# A nanobody against a Streptomycetaceae anti-sigma factor antagonist

Target sequence: MSTLGINVSEAPPRTTIALTGELDLETCPQVTTVTDELRLRGTTLRVDLSGVTFIGSTSLNMLLSLRLRAEAEGGTLELTGLQHQAERVLALTGTRDLFRILPSVPPVAPGVVGACC

Starting nanobody: EVQLQASGGGLVQAGGSLRLSCAASGRTISSYHMAWFRQAPGKEREFVTAIFAGVNATSYTDSVKGRFTISRDNAKNTVYLEMNSLKPEDTAVYYCATVPAGRRFFQSDPADYDYWGQGTQVTVSS

This is the structural model for those sequences.
Amino acid sequence: MSTLGINVSEAPPRTTIALTGELDLETCPQVTTVTDELRLRGTTLRVDLSGVTFIGSTSLNMLLSLRLRAEAEGGTLELTGLQHQAERVLALTGTRDLFRILPSVPPVAPGVVGACC
Amino acid sequence: EVQLQASGGGLVQAGGSLRLSCAASGRTISSYHMAWFRQAPGKEREFVTAIFAGVNATSYTDSVKGRFTISRDNAKNTVYLEMNSLKPEDTAVYYCATVPAGRRFFQSDPADYDYWGQGTQVTVSS
Repeated sequence: MSTLGINVSEAPPRTTIALTGELDLETCPQVTTVTDELRLRGTTLRVDLSGVTFIGSTSLNMLLSLRLRAEAEGGTLELTGLQHQAERVLALTGTRDLFRILPSVPPVAPGVVGACC
Repeated sequence: EVQLQASGGGLVQAGGSLRLSCAASGRTISSYHMAWFRQAPGKEREFVTAIFAGVNATSYTDSVKGRFTISRDNAKNTVYLEMNSLKPEDTAVYYCATVPAGRRFFQSDPADYDYWGQGTQVTVSS
């Protein structure tokens, strides 16, 4: 059973959506439901994938569609927190250059230091 | 029309915990995004947290992440705010607010919310 947690953080002109869990056919519509509620004009929408260890064609299509919508509405889409598997998928599909991708620092071992923004 | 009643405030020492409730009447809240705002003396009303209708999605302002938890009980038509590790800077009147799902909004903008509860006072002593 796929589960996904979604955390939305507004810090104008940026809105960050942090995703934790599985991003697949069952859960991608939950992300779309949230982003459909967001006003994107004049904002940078950042999708934080640091809690997502695997992406496939469904999640890639969702991210591509979200990029197009953000640009159509006068905003932008950024990705951050891509893990190794996600980086490979973007490279193998030739889609990496379609996204604005921010460098990220992987979290260190839990219990001492968390992820730093 | 939705009527909101916030309750559960009080006086607590730093490091303590409180649970706020926002009971709704008039309509069911299952199709509403629900939020908590707070206003300290002499300051603007500021966003604290929100819970989206219909999905597992929440939002927290940075200063409360890891300490506050928003939850919803649709059967009781009530939203809760569990506040742990309270600090003197959390002292404020806390307000709950709603906006119908299906409307684009900035969750941190009080002007985007349709219905507001009367506040409940939270005082954190040092």

The target is an anti-sigma factor antagonist from Streptomycetaceae, possibly a single domain of it. Its binding site combines a strand from L4 to E10, helical residues Q30, T33, V34, D36 and E37, and loop residues P12, L38 and R39. The nanobody's CDR2 pairs with the strand, backbone to backbone, while CDR3 covers target E10, E37 and R39.

Structures and outcomes here are computed, with each mutation's effect inferred from a predicted interface rather than measured. Numbering is sequential along each chain, without an antibody scheme, and residues below belong to the nanobody unless marked as the target's. Each round starts from the working design, the best sequence so far.

## CDR3 at target E10 and R39

Round 1. Predicted binding after S108E is worse than that of the starting design. S108 hydrogen-bonds to target E10 through both backbone and side chain. Glutamate keeps the backbone bond but replaces the hydroxyl with a negative charge beside the target's carboxylate, so repulsion is a likely cost.

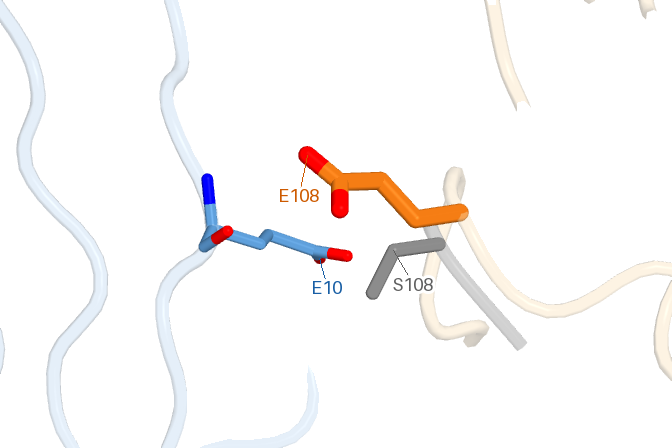
S108E beside target E10, with the old side chain in gray, the new one in orange and the target in blue. The close-ups each come from a single predicted structure, whose polar contacts are dashed; only those that persist from model to model count as bonds in the text.

Round 2. Under R104F, modelled affinity goes down sharply. R104 forms a salt bridge with target E73 and hydrogen bonds with target D36 and R39, though it also sits near the like charge of target R69. Phenylalanine gives up these polar contacts and lies against target E37, L38 and R39, apparently a poor exchange for this ring.

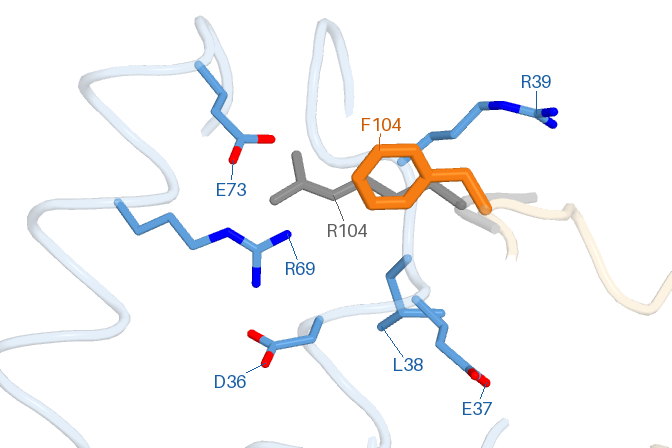
R104F with target D36, E37, L38, R39, R69 and E73.

## CDR2 at target V8

Round 3. For S59F, the predicted direction of binding is downward. The serine hydroxyl hydrogen-bonds to the backbone of target V8. Phenylalanine still touches that valine but cannot make the bond, and F52 trades its contact with target V8 for one with target E37. Either change could contribute.

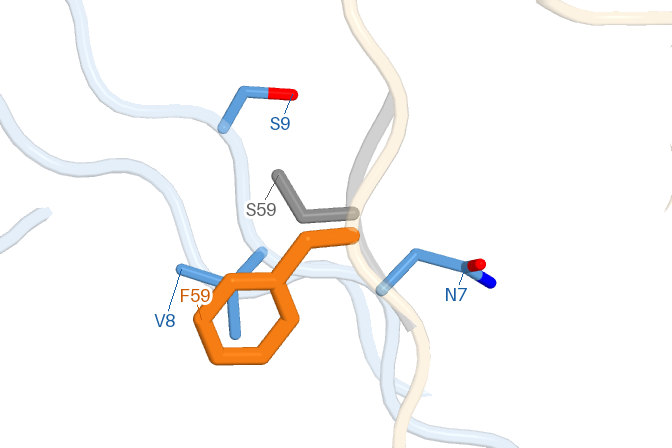
S59F with target N7, V8 and S9.

Round 4. As a variant of the working design, S59P is expected to be a far weaker binder. The complex cannot be placed reliably, so the new contacts are unknown. Proline lacks the hydroxyl and constrains the backbone, which may disturb the strand pairing at neighboring T58.

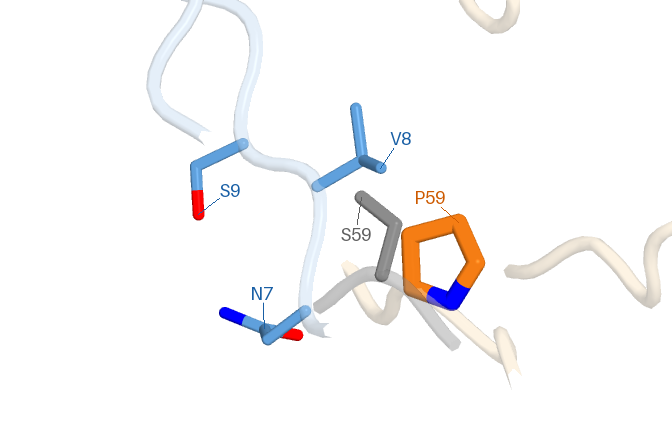
S59P with target N7, V8 and S9.

## CDR3 at the end of the target helix

Round 5. The R104I mutation boosts predicted affinity and enters the working design. Isoleucine stays against target E37 and R39, shedding arginine's polar bonds along with its closeness to the positive target R69. Phenylalanine sheds the same things and fares badly, so charge relief alone is not the explanation. The smaller, branched side chain probably fits better, though the contacts do not show how.

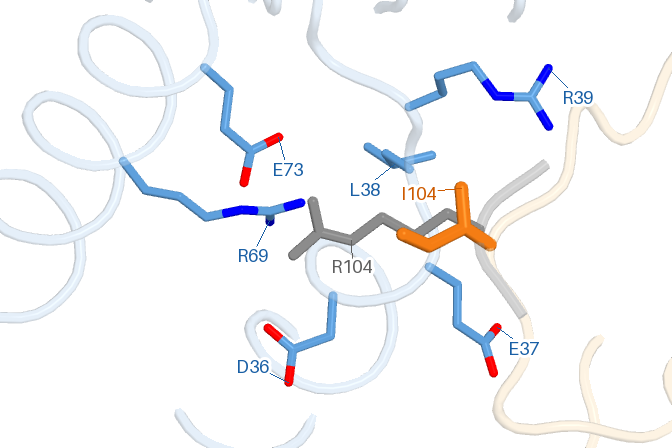
R104I with target D36, E37, L38, R39, R69 and E73.

Round 6. Variant R103G is computed to be on par with the working design and is not kept. R103 only grazes target E37, while glycine makes a backbone hydrogen bond to it. In return, H33 and F105 lose their packing against target E37, and F106 loses target E10. Gain and losses may cancel.

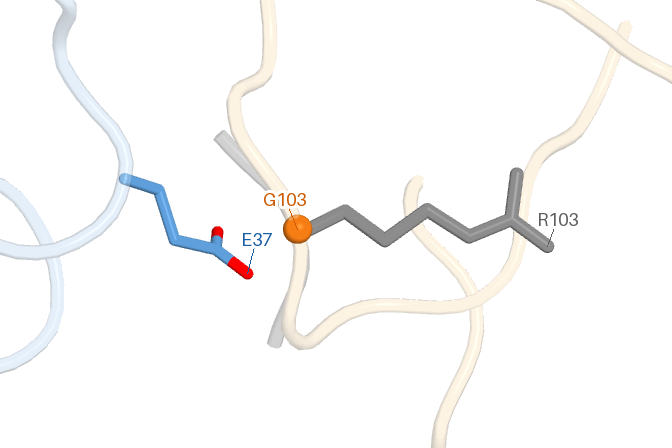
R103G with target E37.

## The CDR2 strand and neighboring CDR3

Round 7. Predicted binding after T58S+G102S is far worse than that of the working design. The T58 backbone pairs with target I6 and V8, and the G102 backbone bonds to target E37. The variant yields no trustworthy arrangement. Losing threonine's strand-favoring branch or glycine's flexibility could be responsible, and this round cannot separate them.

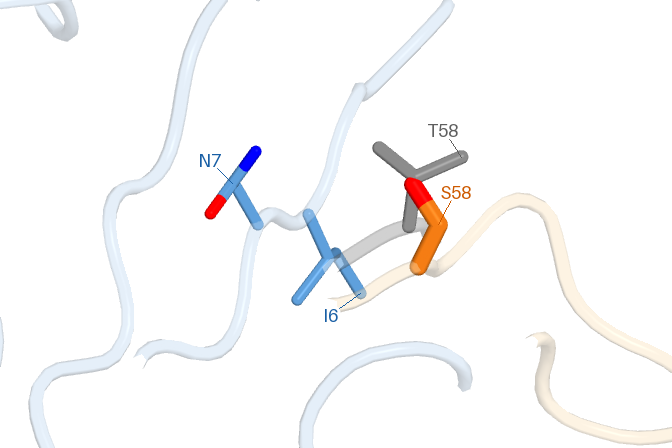
T58S with target I6 and N7.

Round 8. Under N56T, computed affinity falls steeply. Threonine keeps the hydrogen bond to the backbone of target L4 and adds one to target Q30, but the main-chain pairing with target I6 disappears. That pairing seems worth more than the additions, which include a bond from Q107 to the backbone of target V8.

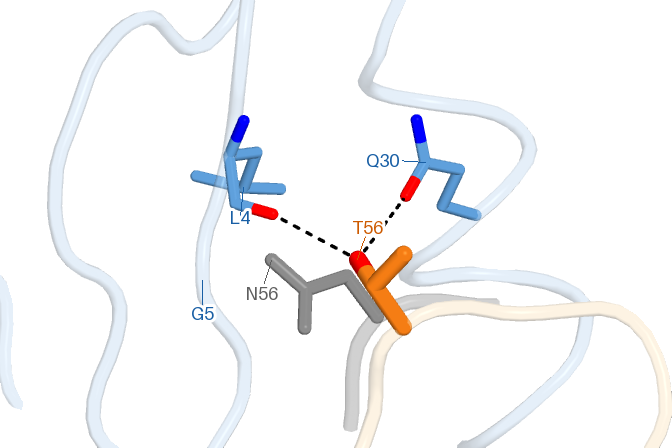
N56T with target L4, G5 and Q30.

Round 9. For S59T, the modelled direction of binding is strongly downward. Threonine preserves both serine's hydrogen bond and its packing at target V8, and only Q107's contact with that valine is lost. The contacts do not explain so large a penalty for an added methyl group.

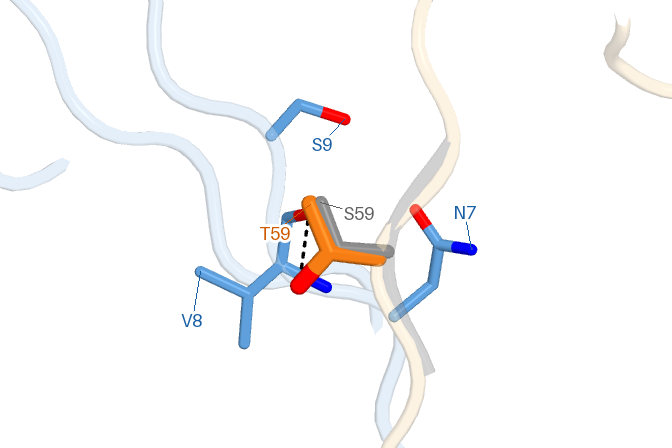
S59T with target N7, V8 and S9.

## Aromatic positions between strand and helix

Round 10. The F106R variant is predicted to be a stronger binder and becomes the working design, now R104I+F106R. In CDR3, F106 rests against target E10 and R39. Arginine loses that packing and brings a like charge near target R39. Both changes look unfavorable, leaving the gain unexplained.

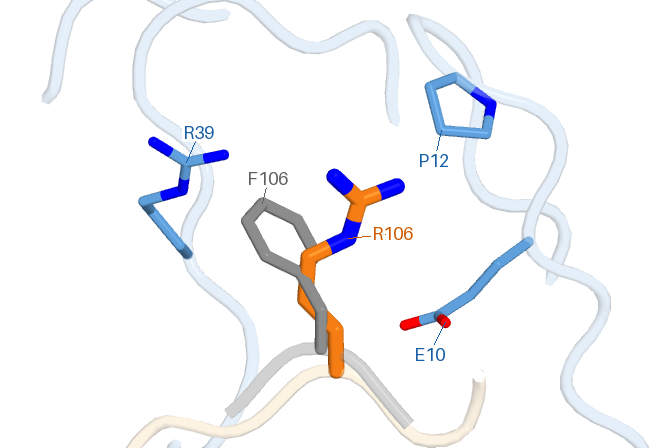
F106R with target E10, P12 and R39.

Round 11. The F52W mutation leaves predicted affinity about where it is and is not adopted. In CDR2, F52 covers the hydrophobic target V8 and V34. Tryptophan keeps both and extends to target E37 and L38, while H33 loses its packing against target E37. There appears to be room for a larger ring, but no net reward.

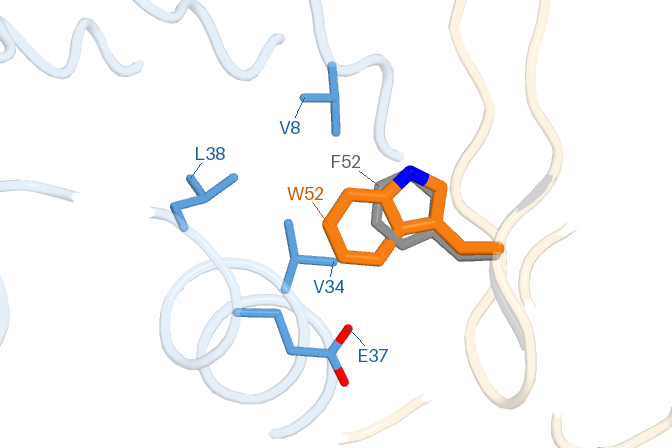
F52W with target V8, V34, E37 and L38.

## Backbone contacts across both loops

Round 12. Variant N56Y+G102N is computed to bind far more loosely than the working design. N56 bonds to the backbone of target L4 and I6, and G102 to target E37. With both replaced, the binding geometry is uncertain. Larger side chains may obstruct these close approaches, but neither mutation can be singled out.

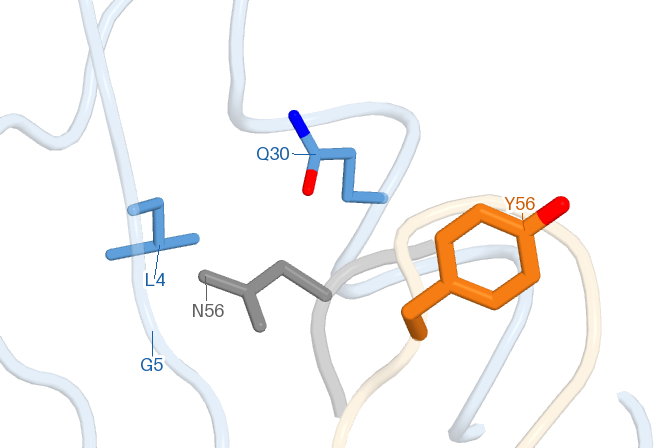
N56Y laid onto the earlier design's pose, with target L4, G5 and Q30.

Round 13. Expected binding after T58G is far worse than that of the working design, and no dependable complex emerges. Although T58 pairs with target I6 and V8 through its backbone, its side chain may hold that backbone extended. Glycine would provide much less of this support.

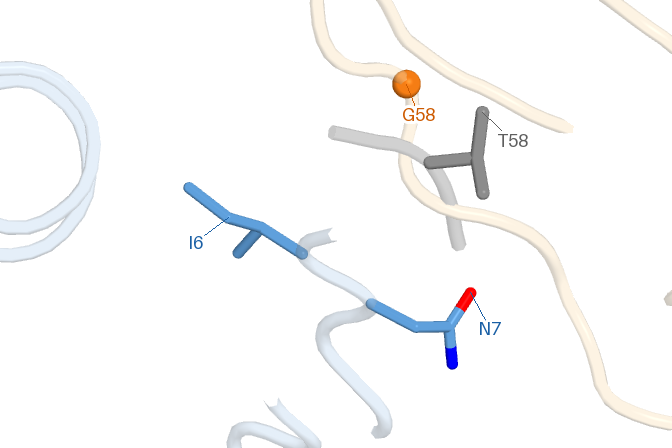
T58G with target I6 and N7.

Round 14. Under F105R, predicted affinity holds steady, and F105 stays. The main-chain hydrogen bond from this CDR3 position to target E37 survives, while ring packing against the glutamate gives way to a salt bridge. The two interactions seem to be of similar value here.

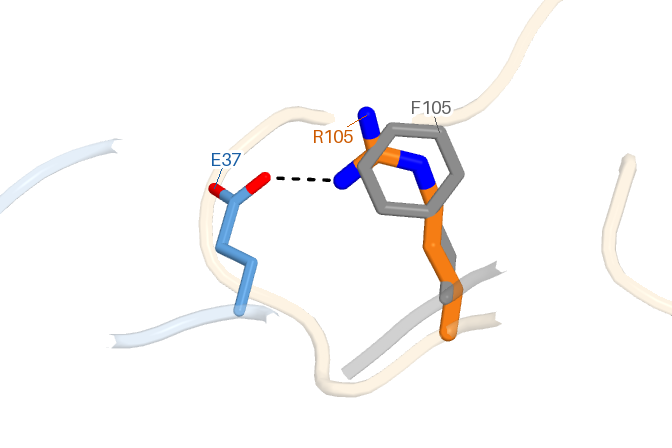
F105R with target E37.

Round 15. For V55R+S108G, the computed direction of binding is sharply downward. V55 in CDR2 nestles against target Q30 and T33, and S108 bonds to target E10. The variant has no reliable placement. A long, charged side chain may crowd the helix, and glycine removes a bonding hydroxyl, but their shares of the loss are unknown.

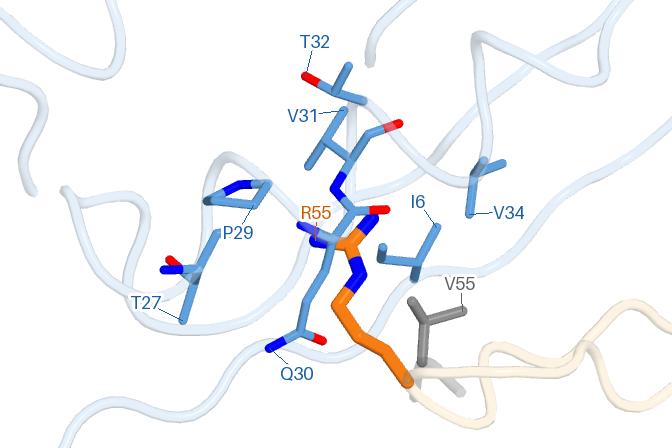
V55R laid onto the earlier design's pose, with target residues including I6, Q30 and V34.

Round 16. As a variant of the working design, F105K is a much weaker predicted binder. Its main-chain hydrogen bond moves from target E37 to target R39, and I104 loses a contact with target L38. Unlike arginine, lysine forms no salt bridge with target E37. This suggests that staying engaged with the glutamate matters more than carrying a positive charge.

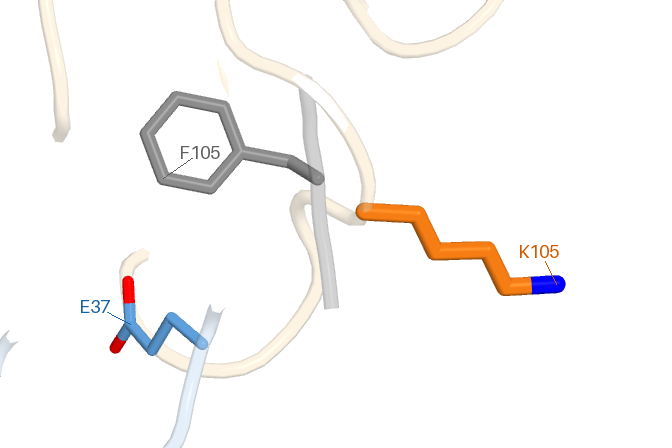
F105K with target E37.

## Side chains at target V8, V34 and E10

Round 17. The F52Y+Q107V pair boosts predicted affinity and is carried forward. Tyrosine covers target V8 and V34 as phenylalanine does, and valine in CDR3 retains glutamine's backbone bond and packing at target E10. Elsewhere, the N56 backbone gains a hydrogen bond to target Q30. A subtle improvement in seating is plausible, but neither mutation can take the credit alone.

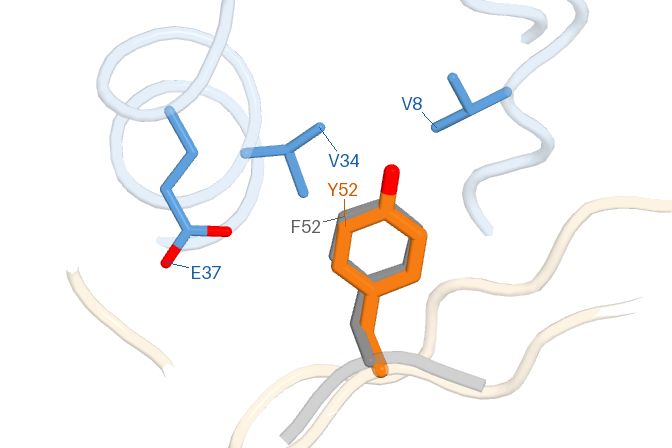
F52Y with target V8, V34 and E37.

## The whole interface

The best design overall is F52Y+R104I+F106R+Q107V. It is predicted to bind far better than the starting nanobody, and its interface is modelled with confidence.

Final sequence: EVQLQASGGGLVQAGGSLRLSCAASGRTISSYHMAWFRQAPGKEREFVTAIYAGVNATSYTDSVKGRFTISRDNAKNTVYLEMNSLKPEDTAVYYCATVPAGRIFRVSDPADYDYWGQGTQVTVSS

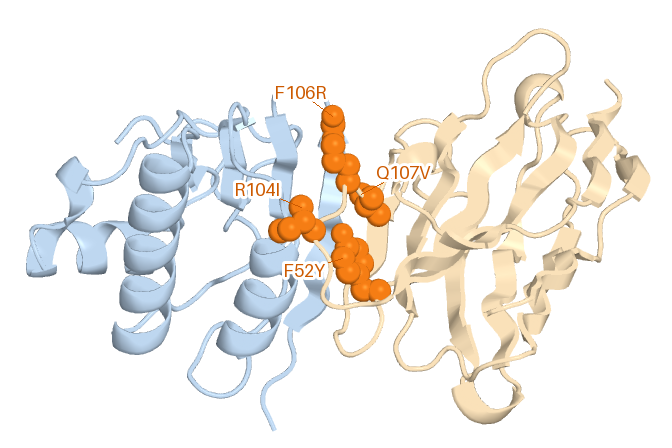
The final complex, with the target in pale blue, the nanobody in pale orange and the side chains that differ from the start as orange spheres.

Along the target strand, the predictions favor intact backbone pairing by CDR2, with N56 at target L4 and I6, T58 at target I6 and V8, and the small hydroxyl of S59 at target V8. Every variant altering these positions fares worse, even the conservative S59T. Position 52 accepts each aromatic tried over target V8 and V34, and the compact V55 remains against the helix.

In CDR3, the predictions favor backbone bonds from G102 and F105 to target E37, which H33 of CDR1 also holds, and from V107 and S108 to target E10. Position 104 does best with a branched aliphatic side chain, position 106 prefers arginine to phenylalanine, and position 105 accepts either. Support for Y52, V55, G102 and V107 comes only from paired mutations.

The predictions argue against an acid at 108 facing target E10, phenylalanine at 104, lysine at 105, and glycine or proline at 58 and 59 respectively. Against this target, they generally favor keeping the backbone hydrogen bonds in place and adjusting the side chains around them.